Designing a minibinder against a Campylobacter rhodanese-like protein

The target is a rhodanese-like domain-containing protein from an unclassified Campylobacter, and this sequence may cover just one domain.

Target sequence: MPKINFNEIKSIEITKQNAENFEQLIDIRTPYEWNETGVIKGAKLVYFYDNDRVFNPKFLEEILAVVDVNKPVALICRRGVRSLMGAEILASSGLFKEIINLSGGMSKLLFEGYETQEIEKP

The site combines a helical face, from Val81 to Ser92, with loops carrying Phe6, Phe48, Tyr49, Arg53, Phe55 and Arg79. The binder has 89 residues and presents two helices to it.

Starting binder: MEEEEDREERIESLEDALEDFIMDLRFLIILFRRKVREVLEEIMELAREGDPGSREEIIELIKMLIKEARRFVERAVEIFEEFEEDINQ

All structures and outcomes here are computed predictions, untested by experiment. Each step edits the best design so far and is compared with it.

Step 1. Problem: Binder Leu31, in the first helix, grazes target Met85, Glu88 and Ile89. Is it true that L31K would leave predicted binding unaffected? Solution: No, it drops, and the edit is discarded. No reliable bound arrangement emerges. A charge probably suits this largely greasy patch poorly, despite the nearby glutamate.

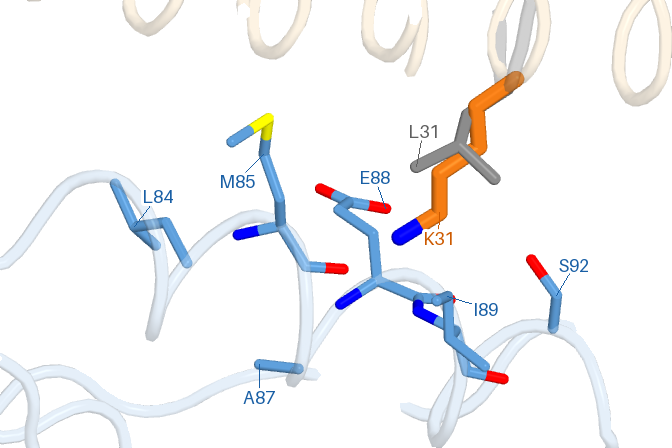
L31K, laid onto the earlier pose, near target Met85, Glu88 and Ile89, with the old side chain gray, the new one orange and target residues blue. The close-ups each come from a single predicted structure, whose polar contacts are dashed; some don't hold up in repeat predictions, and the text doesn't count them.

Step 2. Problem: In the binder's first helix, Leu31 grazes target Met85, Glu88 and Ile89, and Glu38 brushes Ile4 and Phe6. Binder Glu42 rests on target residues Pro2 to Ile4, with backbone hydrogen bonds. Do L31I, E38Y and E42S improve the modelled fit? Solution: No, predicted binding worsens, and none is kept. The binder's placement is uncertain. Serine may be too short to replace Glu42, but no edit is isolated.

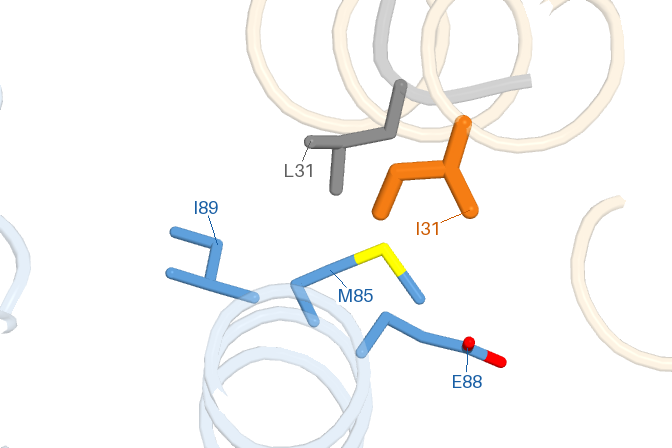
L31I beside target Met85, Glu88 and Ile89.

Step 3. Problem: In the first helix, binder Asp16 forms a salt bridge and backbone hydrogen bond with target Arg53, while binder Leu28 skims target Met85. Determine whether predicted binding rises after D16N and L28V. Solution: No, it falls, and both are dropped. No dependable pose appears. Removing the charge or shortening the leucine could be responsible.

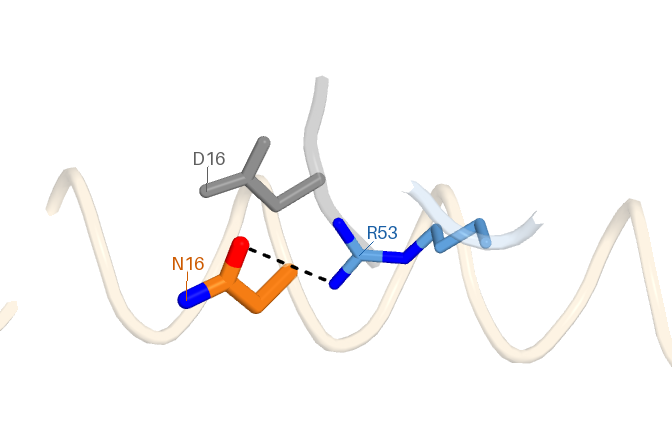
D16N beside target Arg53.

Step 4. Problem: In the second helix, binder Arg71 has no lasting target contact, and binder Asp86 pairs with target Arg78 and Arg79. Would R71Y and D86H leave predicted binding unaffected? Solution: No, it drops, and neither stays. The complex is too uncertain for contacts to explain why.

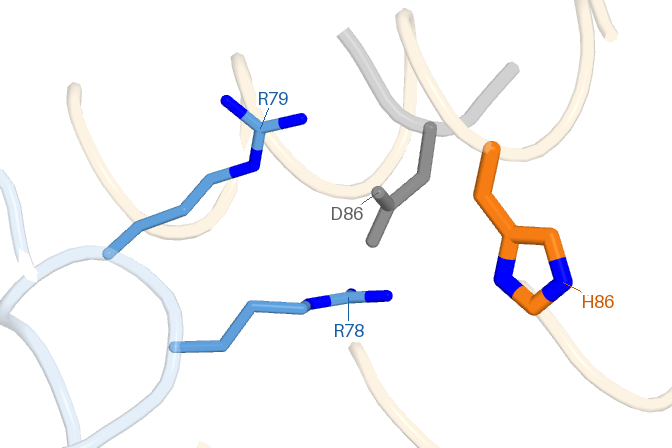
D86H beside target Arg78 and Arg79.

Step 5. Problem: Binder Asp24, in the first helix, hydrogen-bonds to target Tyr49 and lies against Val81 and Met85. Binder Glu57, in the second, brushes target Met1 and Pro2. Do D24R and E57S improve the modelled fit? Solution: No, predicted binding worsens, and both are discarded. No convincing pose forms, perhaps because long, positive arginine cannot replace a compact hydrogen-bond acceptor.

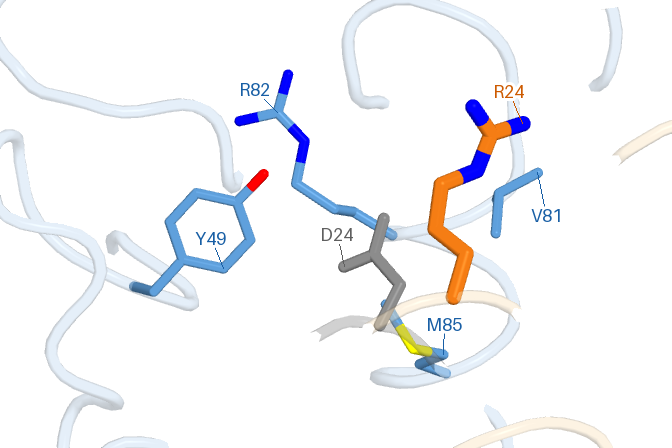
D24R among target Tyr49, Val81, Arg82 and Met85.

Step 6. Problem: Binder Met23, in the first helix, leans on target Tyr49 and Arg53, next to binder Asp24 and its Tyr49 hydrogen bond. Determine whether predicted binding rises after M23D and D24W. Solution: No, it falls, and neither is kept. Placement is again unreliable. Both replacements of Asp24 are bulky, suggesting limited room, though neither comes alone.

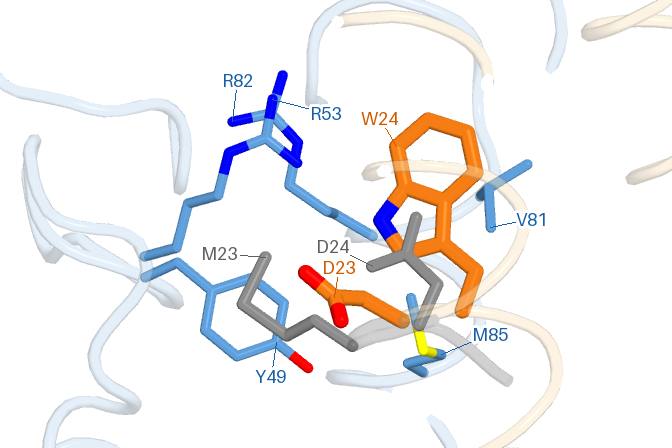
D24W and M23D near target Tyr49, Arg53 and Met85.

Step 7. Problem: In the first helix, binder Glu38 and Glu42 meet the target's N-terminal loop. Binder Glu82, in the second, pairs with target Arg78 and touches Arg79. Is it true that E38K, E42A and E82K would leave predicted binding unaffected? Solution: No, it drops, and all are discarded. No trustworthy complex emerges. Lysine facing arginines may be repelled, and alanine cannot make Glu42's side-chain hydrogen bonds.

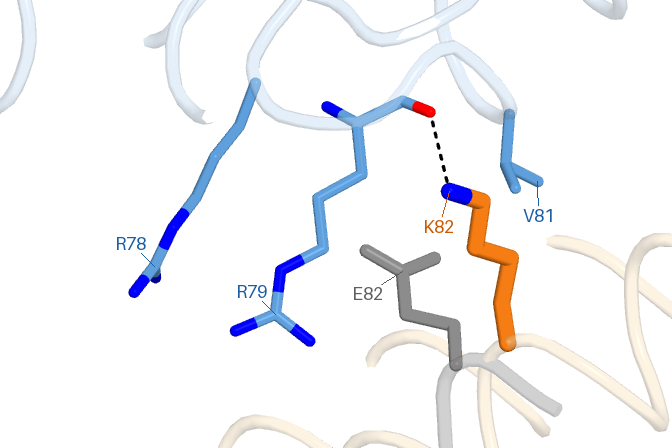
E82K near target Arg78, Arg79 and Val81.

Step 8. Problem: Binder Met23, in the first helix, leans on target Tyr49 and Arg53. Binder Glu68, in the second, touches target Phe6 and sits near the like charge of Glu88. Do M23A and E68L improve the modelled fit? Solution: Yes, predicted binding improves, and both carry forward. Ala23 retains its contacts and adds a backbone hydrogen bond to Tyr49, while Leu68 rests on Phe6. Closer approach and relief of charge repulsion may both contribute.

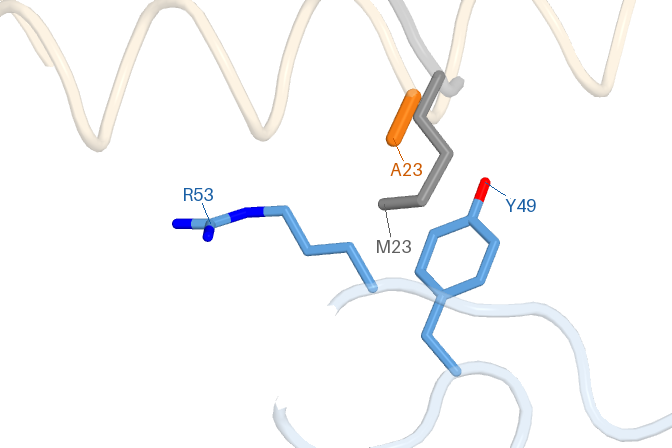
M23A beside target Tyr49 and Arg53.

Step 9. Problem: In the second helix, binder Met64 covers target Ile4 and Phe6, while binder Arg71 now touches Phe6 and pairs with Glu88. Determine whether predicted binding rises after M64Y and R71I. Solution: No, it stays about level, and neither is kept. Tyr64 touches Phe6 and hydrogen-bonds to the target's Asn5 backbone, while Ile71 only grazes Glu88. Gains and losses may cancel.

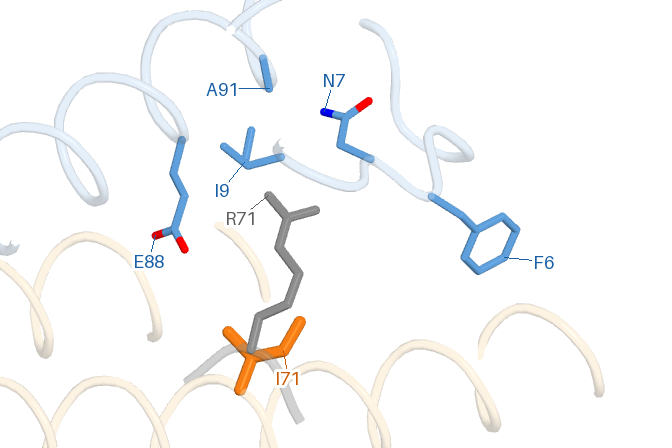
R71I near target Phe6, Asn7 and Glu88.

Step 10. Problem: Binder Ala23, in the first helix, nestles against target Tyr49 and Arg53, with a backbone hydrogen bond to Tyr49. Would A23G leave predicted binding unaffected? Solution: Yes, essentially, and alanine stays. Glycine makes only faint contact with either residue, so being small may matter more here than the hydrogen bond.

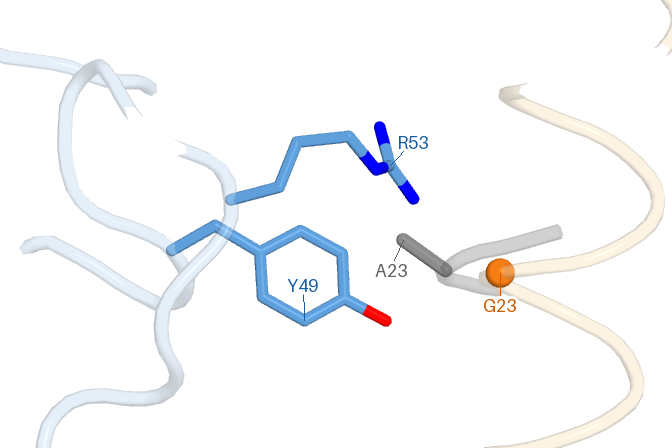
A23G beside target Tyr49 and Arg53.

Step 11. Problem: Binder Lys35, in the first helix, pairs with target Glu88 and hydrogen-bonds to Ser92. Binder Asp86, in the second, pairs with target Arg79. Do K35Q and D86Y improve the modelled fit? Solution: No, predicted binding is about unchanged, and neither stays. Gln35 hydrogen-bonds to Glu88 and Ser92 and touches Phe6, while Tyr86 has no lasting contact. Neither salt bridge appears essential.

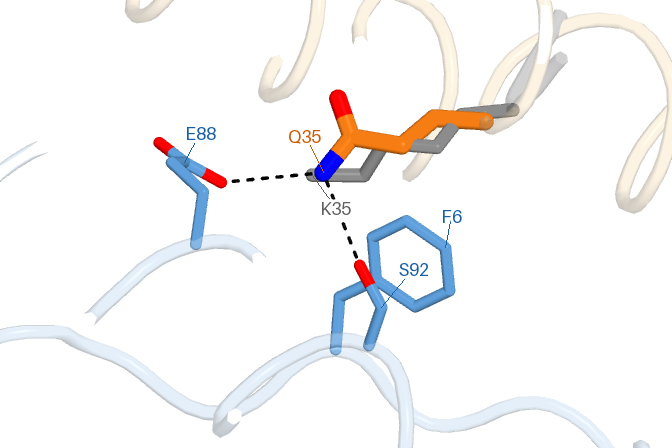
K35Q near target Phe6, Glu88 and Ser92.

Step 12. Problem: In the first helix, binder Glu19 lies along target Arg53 in a salt bridge, and binder Glu45 has no stable contact. Determine whether predicted binding rises after E19Q and E45W. Solution: No, it stays about flat, and both are dropped. Gln19 still lies along Arg53 and hydrogen-bonds to it, while Trp45 finds no partner. The charge at 19 seems dispensable.

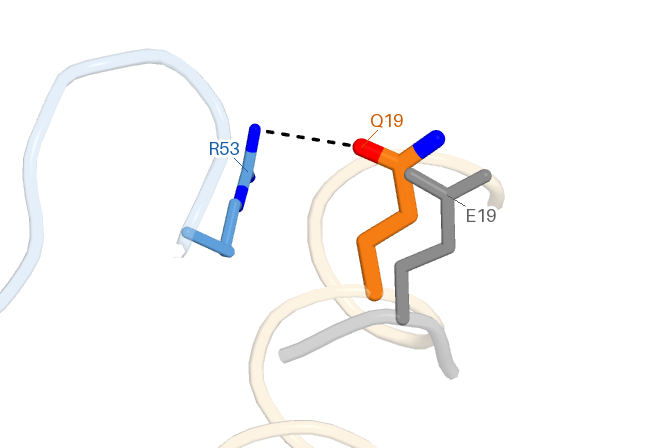
E19Q beside target Arg53.

Step 13. Problem: Binder Leu31, in the first helix, now touches target Glu88, and binder Leu68, in the second, touches target Phe6. Is it true that L31V and L68I would leave predicted binding unaffected? Solution: Yes, essentially, and the leucines remain. Val31 loses steady contact, while Ile68 still reaches Phe6. These modest hydrophobic swaps seem tolerated.

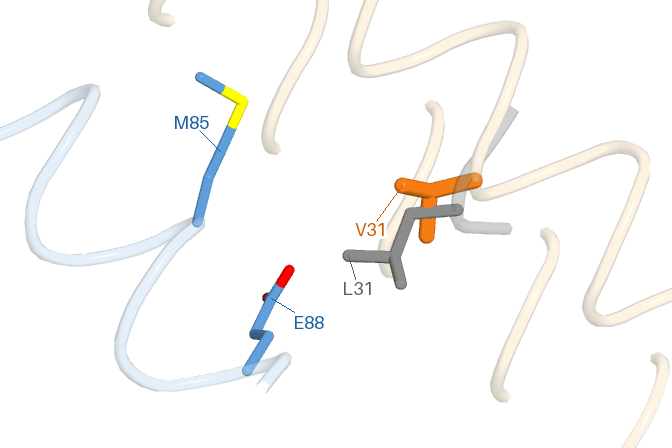
L31V near target Met85 and Glu88.

Step 14. Problem: Binder Arg75, in the second helix, lies on target Leu84 and pairs with Glu88. Does R75V improve the modelled fit? Solution: Yes, predicted binding improves, and valine carries forward. Val75 sits on target Leu84 and Met85, and binder Glu82 gains a salt bridge to target Arg79. A compact hydrophobic group apparently suits this patch better than a long, charged one.

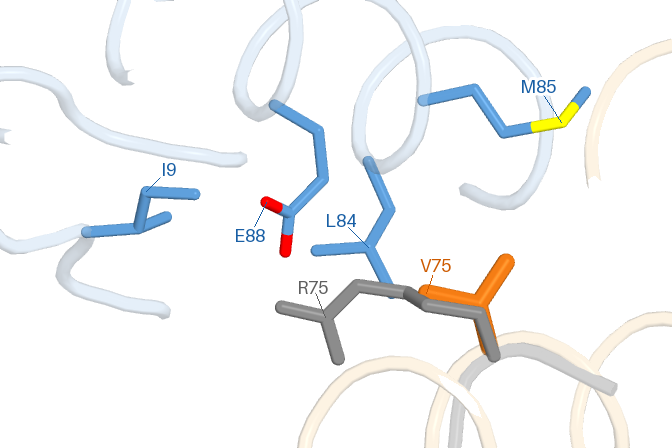
R75V among target Leu84, Met85 and Glu88.

Step 15. Problem: In the first helix, binder Glu19 pairs with target Arg53, and binder Phe27 contacts target Phe48, Phe55, Met85 and Ile89. Binder Lys35 touches target Phe6 and bonds to Glu88 and Ser92. Determine whether predicted binding rises after E19L, F27M and K35P. Solution: Yes, it rises, and all carry forward. Leu19 lies on Arg53, Met27 on Phe48 and Phe55, and Pro35 on Phe6, while binder Leu31 gains target Met85. Nonpolar packing may outweigh the lost polar bonds, but credit cannot be divided, and proline usually strains a helix.

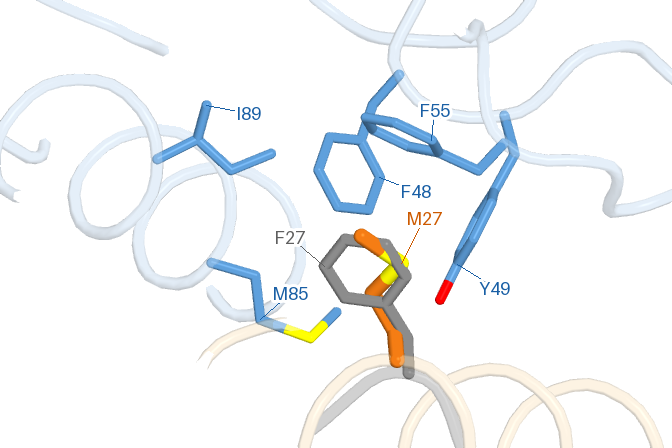
F27M among target Phe48, Phe55, Met85 and Ile89.

Step 16. Problem: In the second helix, binder Glu74 skims target Leu84, and binder Val75 sits on Leu84 and Met85. Would E74W and V75W leave predicted binding unaffected? Solution: No, it drops sharply, and both are discarded. The tryptophans each touch Leu84, and Trp75 also reaches Met85 and Glu88, but binder Glu82 loses its bridge to target Arg79. The large rings probably push the helix out of place.

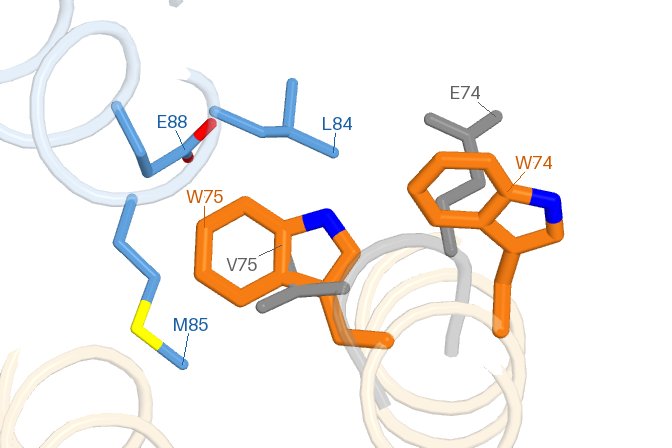
V75W and E74W near target Leu84, Met85 and Glu88.

Step 17. Problem: Binder Leu31, in the first helix, now rests on target Met85 and Ile89. Binder Leu61, in the second, brushes target Ile4. Do L31K and L61A improve the modelled fit? Solution: No, predicted binding is far worse, and neither stays. Lys31 lies against target Phe55 and Ile89, and Ala61 grazes Pro2. Burying a charge is the likely cost, consistent with step 1, though the alanine may contribute.

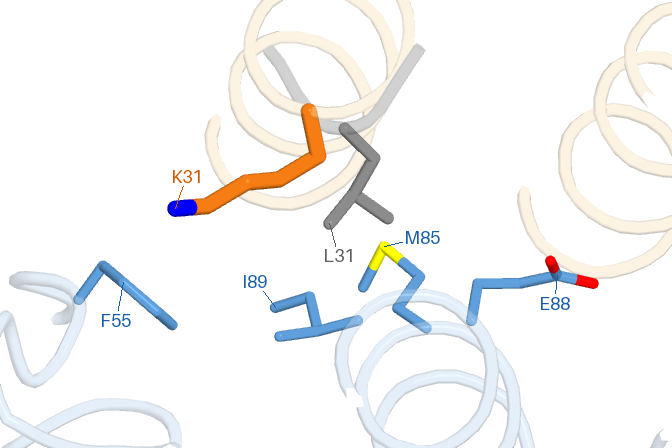
L31K among target Phe55, Met85, Glu88 and Ile89.

Step 18. Problem: In the first helix, binder Asp20 pairs with target Arg53, and binder Leu31 rests on target Met85 and Ile89. Determine whether predicted binding rises after D20W and L31I. Solution: Yes, it rises, and both carry forward. Trp20 lies against Tyr49 and Arg53, plausibly adding aromatic and cation–π contact. Ile31 keeps the leucine's partners and adds target Glu88. L31I also features in step 2's predicted decline, so its context probably matters.

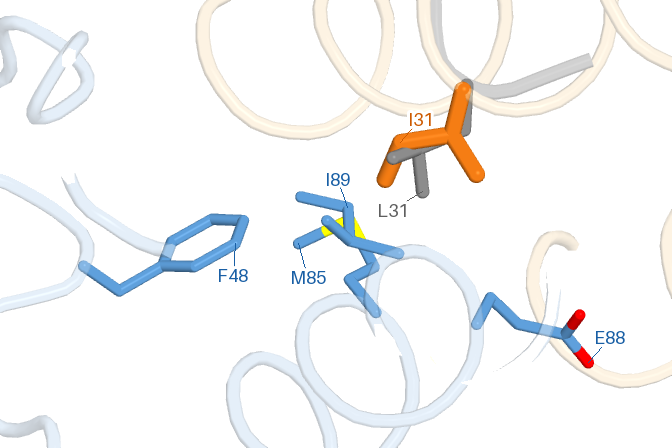
L31I among target Phe48, Met85, Glu88 and Ile89.

Step 19. Problem: Binder Asp16, in the first helix, now only brushes target Arg53, and binder Gly53, in a loop, has no lasting contact. Is it true that D16E and G53N would leave predicted binding unaffected? Solution: Yes, essentially, and neither is kept. Glu16 forms a salt bridge with Arg53, while binder Asn53 finds no partner. An ion pair at this edge probably adds little.

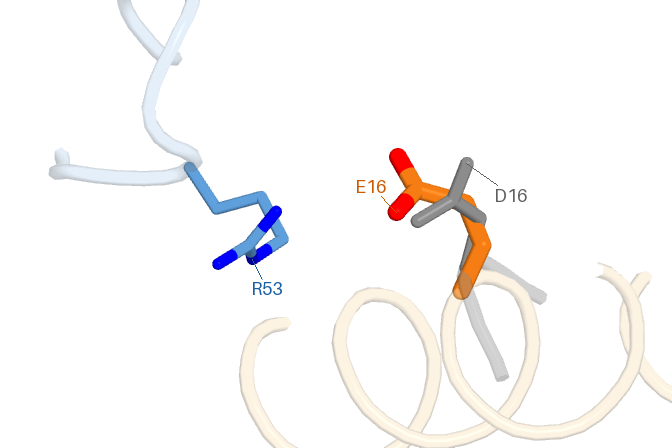
D16E beside target Arg53.

The best design overall comes from step 18 and carries E19L, D20W, M23A, F27M, L31I, K35P, E68L and R75V. It is predicted to bind far better than the start, with a confidently modelled interface.

Final binder: MEEEEDREERIESLEDALLWFIADLRMLIIIFRRPVREVLEEIMELAREGDPGSREEIIELIKMLIKLARRFVEVAVEIFEEFEEDINQ

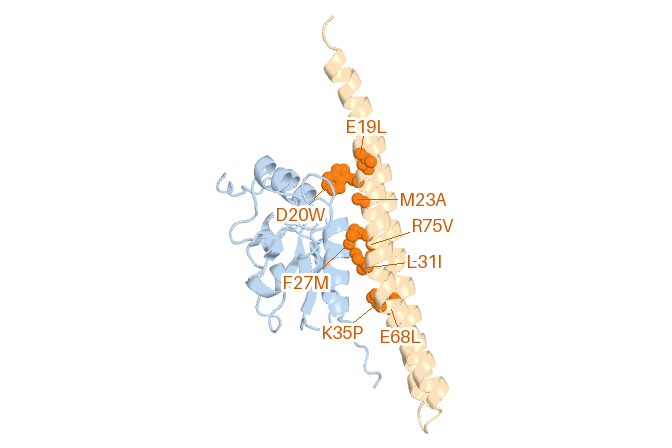
The final complex, with the target pale blue, the binder pale orange and side chains that differ from the start as orange spheres.

The predictions favor close, mostly nonpolar packing. Around target Tyr49 and Arg53, they favor leucine at binder position 19, an aromatic at 20, a small residue at 23 and the hydrogen-bonding Asp24. Binder Met27 covers target Phe48 and Phe55. Target Leu84, Met85 and Ile89 suit modest aliphatic side chains at binder positions 31 and 75, while target Phe6 takes nonpolar partners at 35, 39, 64 and 68. Of the retained edits, only R75V is tested alone.

Complementary charges border this core: binder Lys67 and Arg71 meet target Glu8 and Glu88, and binder Glu82, Glu85 and Asp86 face target Arg79. Several salt bridges prove expendable in the models, so adding one is no guarantee of a gain. The predictions argue against lysine at binder position 31 and paired tryptophans at 74 and 75. Less firmly, they discourage bulk at 24, short side chains at 42, positive charge at 82 and an acid at 68 beside target Glu88.